# Mutating a minibinder against a four-helix bundle protein

The target is a four-helix bundle protein from Pseudomonadota, possibly one domain of a longer chain.

Target sequence: MTQKIRDHKDLEVWKKGKTLVKEIYLITAQFPPTEKYNLSSQMQRAAISIPANIAEGYMRASRKEYLQFLAIASGSASELETLIIIAAELGFIKPAQTIILSKTADDLRRMLFGLRQKLAQTPKPNTQNPIAA

Starting 83-residue minibinder: MTAKELIDKLLELASEFGGFDEDEAEERRKLIKKASKQIGAGDLEIYQIALFAVLDLLDENDVLNKDVFKKIFKIVREYRKSR

Backbone model:
């Protein structure tokens, strides 16, 4: 019944991105109300973009398209890491939480980099999914 | 297709795979709406939030697989084409 998608590296990076989204929503809920439509929303958008782009790229028929979506996800992870640092400097995130969140974002960037490198080195025109498109 | 129609179609499709009850699905519908309003989401962010919430629901209930992904993305492609 269950296909082994969940055992692939693509799924692992997606699951890590998913966890980060939940953590960002929880932490930004505690930011001052004046940041609701500013720093909080920017962090939330960057966080959601990570797993969303991984999933969308995974279902593309073209390896080139998949790499493009993974690049977007990687850029969003970098943006989020910067925003976490800014929020910490403003006193919105405690130091211990900042370390954990920053490590998670950094781990995601490293995992995305490794996945992108592996895909860029694959010579065959294969896909991660049935070509159902 | 509207964002509401997208969310309805995604949750309807997800219910066909089982593994969760209607309370869990309704919680996710409310989460999508709350998160979308919080960030002032346009069409792009709304579908990303909906996609995240539905895939998370399926993964949490151990019914997510390649075939399910394919069906989910058929609906997402229809939504994006209608923009």
């Amino acid at each position: 019944m269950t296909q082994k998608i969940r055992d692939h590296k693509d799924l692992e990076v997606w699951k890590k991105g998913k966890t980060l989204v939940k953590e960002i929503y929880l932490i930004t809920a505690q930011f001052p109300p004046t940041e609701k439509y500013n720093l909080s929303s920017q962090m939330q958008r960057a966080a959601i973009s990570i797993p969303a782009n991984i999933a969308e790229g995974y279902m593309r028929a073209s390896r080139k398209e998949y790499l493009q979506f993974l690049a977007i996800a990687s850029g969003s992870a970098s943006e989020l890491e910067t925003l976490i640092i800014i929020a910490a400097e403003l006193g919105f995130i405690k130091p211990a939480q900042t370390i954990i969140l920053s490590k998670t974002a950094d781990d995601l960037r490293r995992m995305l980099f490794g996945l992108r490198q592996k895909l860029a080195q694959t010579p065959k025109p294969n896909t991660q999914n049935p070509i159902a498109a | 297709m509207t964002a509401k129609e997208l969310i309805d179609k995604l949750l309807e499709l997800a219910s066909e795979f089982g593994g969760f009850d209607e309370d869990e699905a309704e919680e996710r519908r409310k989460l999508i709406k709350k998160a979308s309003k919080q960030i002032g989401a346009g069409d792009l962010e709304i579908y990303q939030i909906a996609l995240f919430a539905v895939l998370d629901l399926l993964d949490e209930n151990d019914v997510l697989n390649k075939d399910v992904f394919k069906k989910i993305f058929k609906i997402v492609r229809e939504y994006r084409k209608s923009r």

The site on the target is mostly helical. It mixes nonpolar and aromatic side chains, including Trp14, Tyr25, Ile48, Ala52 and Met59, with charged ones such as Lys18, Arg45 and Glu56. Every structure and binding outcome here comes from calculation, not from experiment.

Each mutation is made in the binder. Each mutant is compared with the working design, the best so far, which is initially the starting sequence.

## 1. F73L

F73L increases predicted affinity. In binder helix 4, Phe73 lies against target Ala55, Glu56 and Met59, whereas Leu73 keeps only the nonpolar partners, Ala55 and Met59. The smaller side chain may fit this patch more easily, even though binder Arg77 now approaches the similarly charged target Arg60. The mutant becomes the working design.

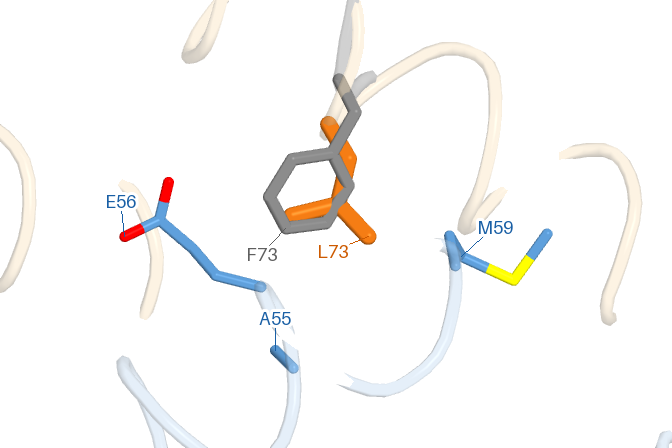
F73L beside target Ala55, Glu56 and Met59, with the old side chain gray, the new one orange and target residues blue. Each close-up shows one of several predicted models, with close polar atoms joined by dashes; the text follows the consensus of the predictions, so the two can differ.

## 2. N65Q, F69R and R80K

Together, N65Q, F69R and R80K are strongly disfavored by the calculation, which yields no reliable bound arrangement. Loop residue Asn65 has no lasting partner, but in helix 4, Phe69 rests against target Trp14, Ala55 and Tyr58, and Arg80 forms a salt bridge with Glu56. A charge in that nonpolar patch could be costly, though no single mutation can be blamed. All are dropped.

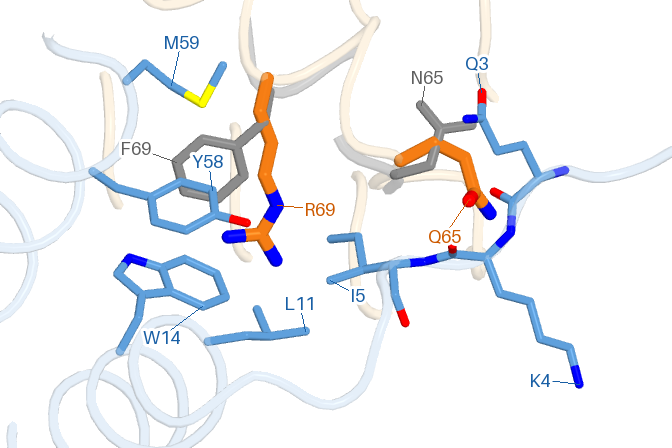
F69R and N65Q laid onto the earlier design's pose, near target Ile5, Trp14, Tyr58 and Met59.

## 3. Y47K, L64Q and F69Y

With Y47K, L64Q and F69Y, predicted binding is greatly reduced and the binder's placement becomes uncertain. In the working design, Tyr47 in helix 3 hydrogen-bonds to target Glu56, while Leu64 in the following loop and Phe69 both contact Trp14. Adding polar groups around that tryptophan may be part of the problem. The working design stays.

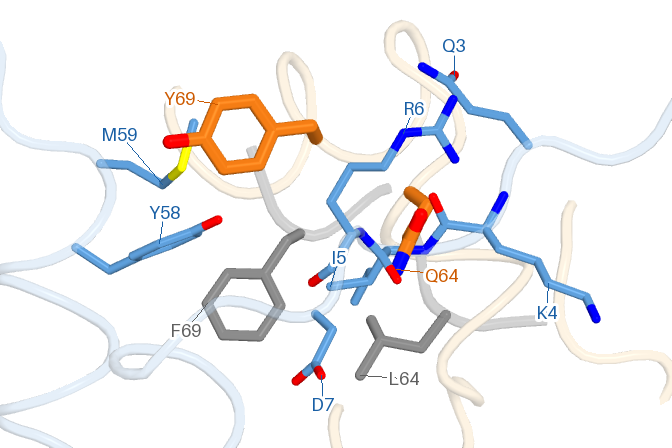
F69Y and L64Q laid onto the earlier design's pose, near target Ile5, Tyr58 and Met59.

## 4. Q48M and K66R

Q48M with K66R sharply decreases predicted affinity, again without a trustworthy model of the complex. Before mutation, Gln48 in helix 3 sits against target Ala52, and Lys66 in helix 4 only grazes Tyr58. These modest contacts do not explain so large an effect. Neither mutation is kept.

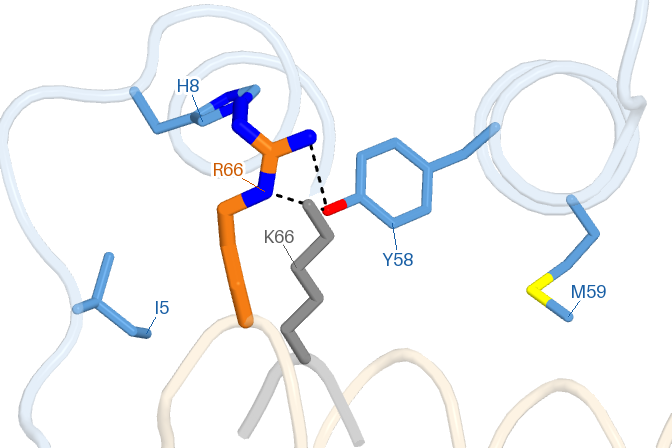
K66R near target Ile5, His8, Tyr58 and Met59.

## 5. A35M and L55F

A35M and L55F together are expected to enhance affinity. In helix 2, Met35 keeps the alanine's contact with target Tyr25 and also reaches Ile48. In helix 3, Phe55 takes over the leucine's place against Trp14. Both offer more nonpolar surface to nonpolar partners, a plausible benefit, although their contributions are not separated. Both enter the working design.

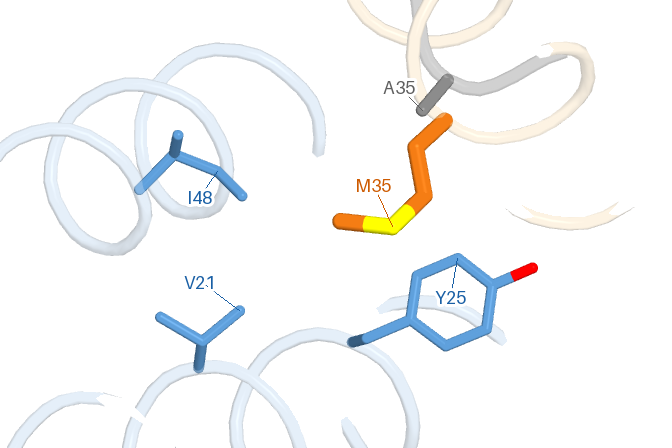
A35M beside target Val21, Tyr25 and Ile48.

## 6. M35W and Q38E

The calculation strongly disfavors M35W with Q38E. Trp35 holds on to target Tyr25 but trades Ile48 for Val21. Glu38, like the glutamine before it, merely skims the surface around Lys36 and Gln44. The rigid indole may fit less well than flexible methionine, but the added charge could also matter. The pair is discarded.

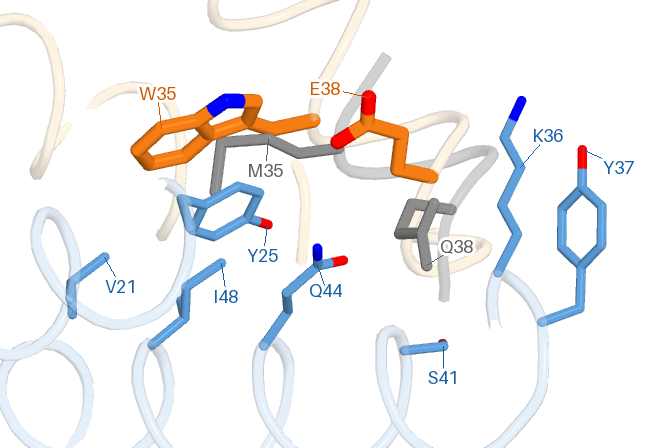
Q38E and M35W near target Val21, Tyr25, Lys36, Gln44 and Ile48.

## 7. L31I and I49V

L31I and I49V leave predicted binding essentially unchanged. In helix 2, Ile31 loses the leucine's contact with target Tyr25, and in helix 3, the shorter Val49 only brushes Ile48. Slightly looser nonpolar packing seems tolerable here. With no gain, the working design remains as it is.

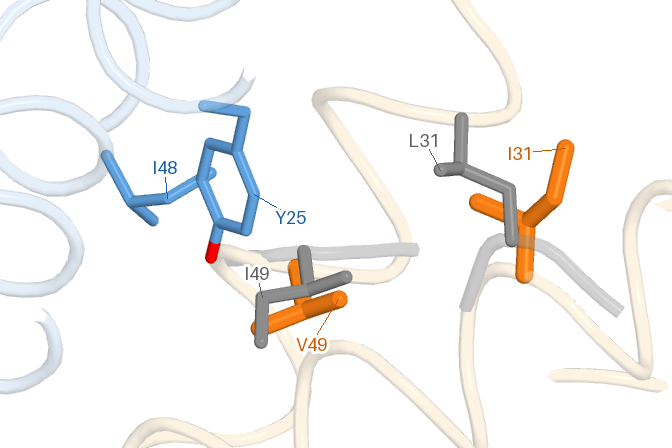
I49V and L31I beside target Tyr25 and Ile48.

## 8. D59V, F69G and I72M

For D59V, F69G and I72M combined, predicted binding is improved. Val59, in helix 3, gives up the aspartate's salt bridges to target Lys15 and Lys18. Gly69 abandons the phenylalanine's contacts with Leu11, Trp14, Ala55 and Tyr58, while Met72 in helix 4 reaches Met59, which Ile72 did not reliably do.

The binder also shifts, bringing its Gln38, Glu45 and Leu51 against target Tyr25, Arg45 and Glu56, respectively, and losing its salt bridges to Lys22. Removing the ring at position 69 may permit a better overall seating, but that is not tested alone. All three mutations are carried forward.

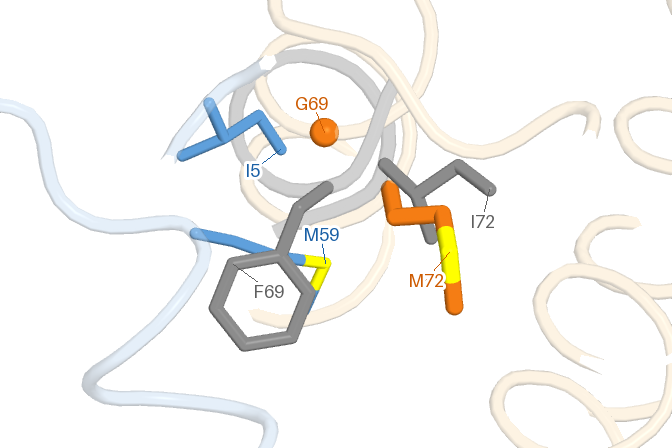
F69G and I72M near target Ile5 and Met59, with the old binder laid onto the new pose.

## 9. D56A and N65S

D56A plus N65S decreases predicted affinity. In helix 3, Ala56 still touches target Trp14 but loses the aspartate's packing and salt bridge with Lys18. Position 65 is marginal with either side chain, and binder Lys66 slips off target Ile5. The missing charge pair is the likeliest cause, though it is not isolated. Both mutations are dropped.

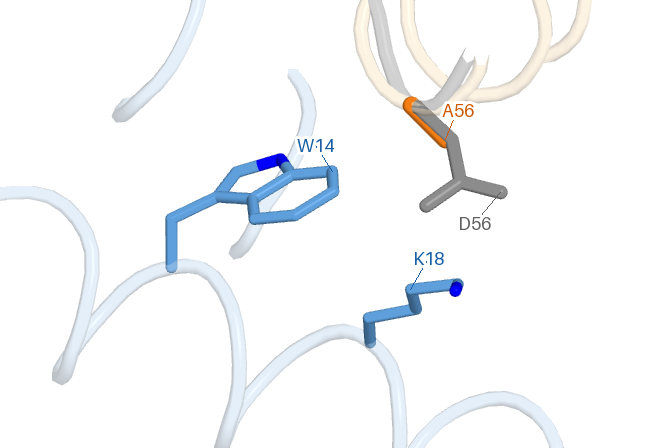
D56A beside target Trp14 and Lys18.

## 10. E45F and R80H

E45F and R80H are expected to reduce affinity substantially. Phe45, in helix 3, lies against target Arg45 and Ile48 but cannot replace the glutamate's salt bridge to Arg45. His80 loses the arginine's bridge to Glu56. Added nonpolar contact apparently fails to make up for the lost charge pairing, and the mutant is set aside.

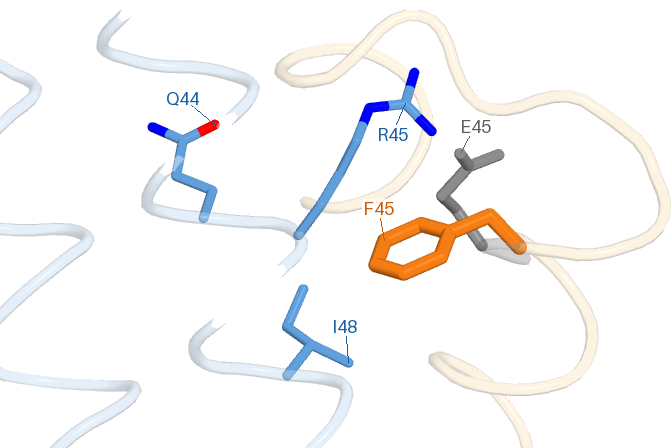
E45F beside target Gln44, Arg45 and Ile48.

## 11. R29K and Q38S

R29K with Q38S makes little difference to predicted affinity. Position 29 in helix 2 has no consistent partner with either residue. Ser38 retains the glutamine's contact with target Tyr25 and adds a hydrogen bond to Gln44, which may be worth little in competition with water. Neither is adopted.

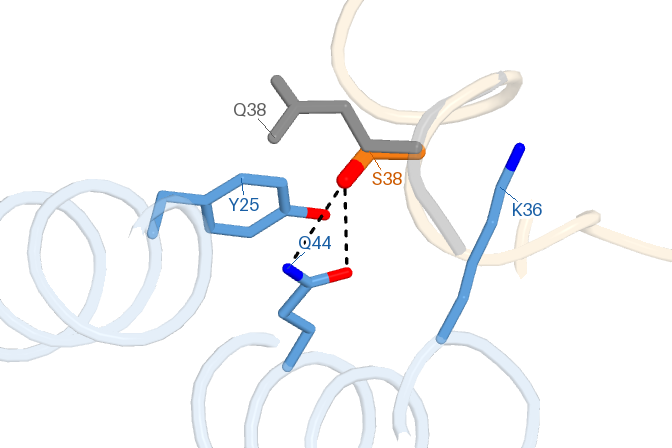
Q38S near target Tyr25, Lys36 and Gln44.

## 12. D62E

After D62E, predicted binding is about the same. This loop position does not engage the target steadily as either aspartate or glutamate, and the charge is conserved. The working design keeps Asp62.

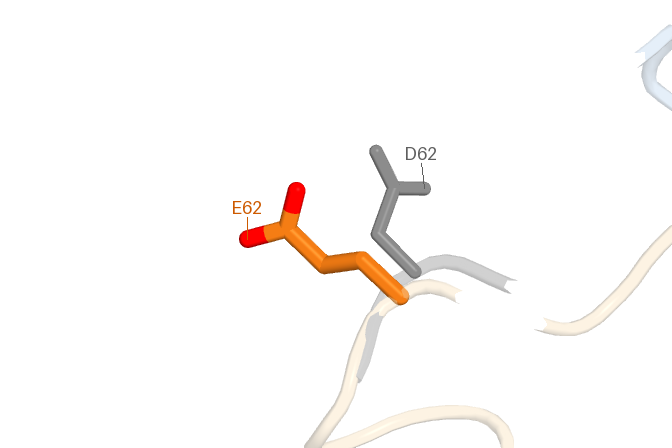
D62E, with no target residue close enough to be drawn.

## 13. Q48A and I49T

Q48A together with I49T greatly decreases predicted affinity. Ala48 retains only a trace of the glutamine's contact with target Ala52, and Thr49 hardly reaches Ile48. Neighboring contacts in helix 3 thus loosen at once, and a new salt bridge from binder Arg77 to target Glu65 evidently does not compensate. The pair is not kept.

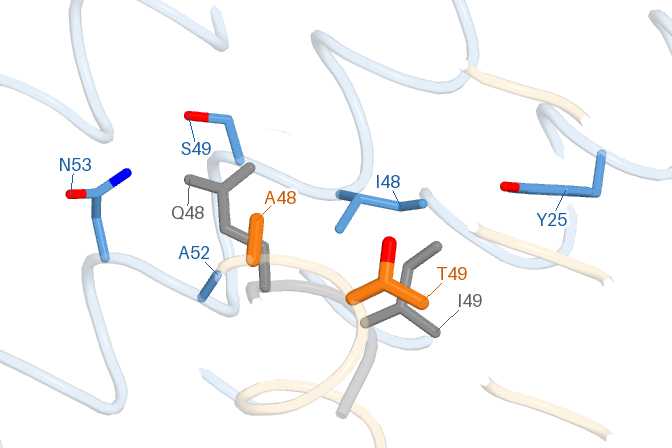
Q48A and I49T near target Tyr25, Ile48, Ala52 and Asn53.

## 14. I49T

On its own, I49T is disfavored by the calculation, though less than the pair. Threonine only grazes target Ile48, where isoleucine fits snugly. Similarly sized valine was tolerated in mutant 7, so the polar hydroxyl may matter more than the lost bulk, although that mutant differed elsewhere too. Ile49 stays.

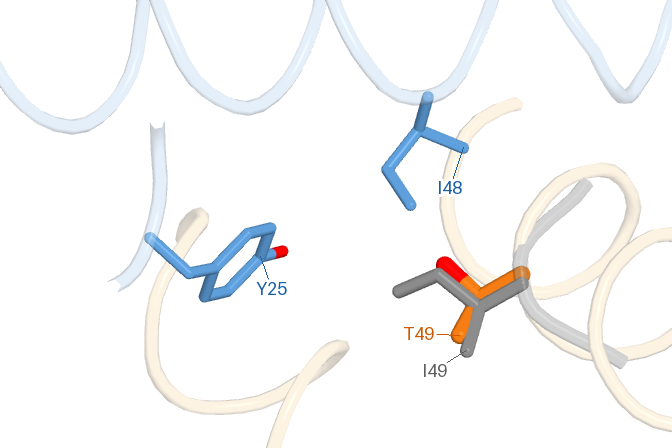
I49T beside target Tyr25 and Ile48.

## 15. Q48A

Q48A alone reduces predicted binding, also less than the pair. Alanine seems too short to cover target Ala52, and binder Lys66 loses its contact with target Ile5. Both mutations therefore appear to contribute to the result of mutant 13. Gln48 is retained.

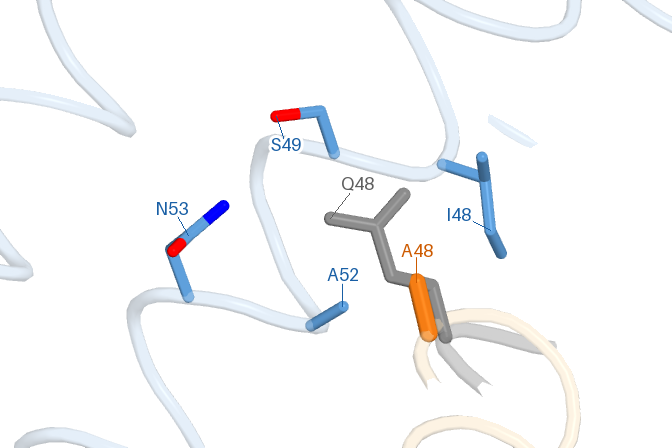
Q48A near target Ile48, Ser49, Ala52 and Asn53.

## 16. M72I

The reversion M72I leaves predicted affinity roughly unchanged. In the shifted pose, isoleucine contacts target Met59 just as methionine does. The gain in mutant 8 therefore probably owes more to D59V, F69G or both. The working design keeps Met72.

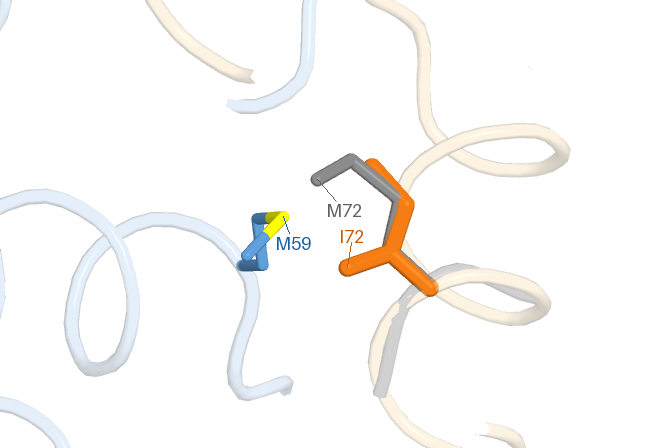
M72I beside target Met59.

## 17. Q48Y and F55A

With Q48Y and F55A, predicted affinity falls steeply. Tyr48 spreads beyond target Ala52 to Ile48, Ser49 and Asn53, hydrogen-bonding to the last. In the working design, Phe55 nestles among target Leu11, Trp14, Ala55, Tyr58 and Met59, but Ala55 in the binder keeps only Trp14. Emptying this pocket probably outweighs the new contacts, although tyrosine may itself be disruptive, since binder Ile49 loses target Ile48. Both are discarded.

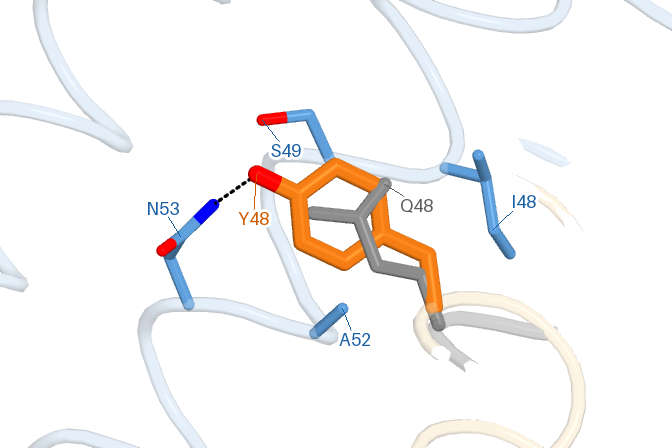
Q48Y near target Ile48, Ser49, Ala52 and Asn53.

## The final design and what the target wants

The best design is mutant 8, carrying A35M, L55F, D59V, F69G, I72M and F73L. Its predicted binding is far better than the starting design's, and its interface is modelled with confidence.

Final sequence: MTAKELIDKLLELASEFGGFDEDEAEERRKLIKKMSKQIGAGDLEIYQIALFAVFDLLVENDVLNKDVGKKMLKIVREYRKSR

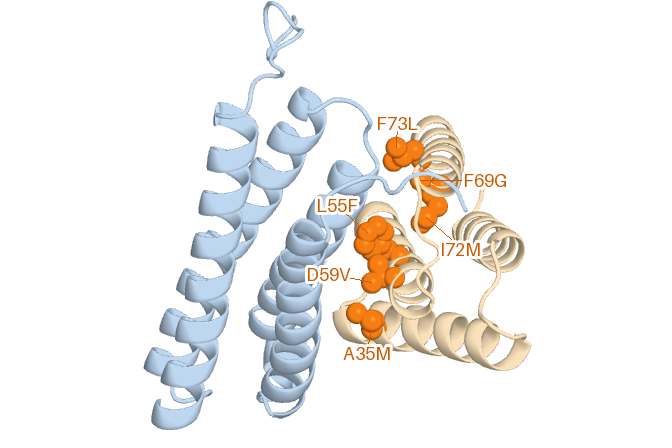
The whole final complex, with the target pale blue, the binder pale orange and side chains that differ from the start as orange spheres.

The predictions favor a nonpolar center on binder helix 3. Phe55 fills the pocket around target Trp14 and Tyr58, and Phe52, which was never varied, covers Trp14 and Val21. Target Ile48 suits nonpolar side chains at binder positions 35 and 49, here methionine and isoleucine. Target Met59 is served by leucine rather than phenylalanine at 73, and by methionine or isoleucine at 72. Glutamine is preferred to alanine at 48, opposite target Ala52.

Around this center, the calculations favor keeping binder Asp56, Glu45 and Arg80 paired with target Lys18, Arg45 and Glu56, respectively, although each was only changed alongside another mutation. Not every contact is needed: the design does better with Val59 and Gly69 together, at the price of salt bridges and aromatic packing. Conservative changes at 29 and 62 make little predicted difference.

The clearest changes to avoid are alanine at 48 and threonine at 49. On the evidence of combined mutants, the predictions also argue against a small residue at 55, tryptophan at 35 with glutamate at 38, and new polar or charged groups facing the Trp14 patch from positions 64 and 69.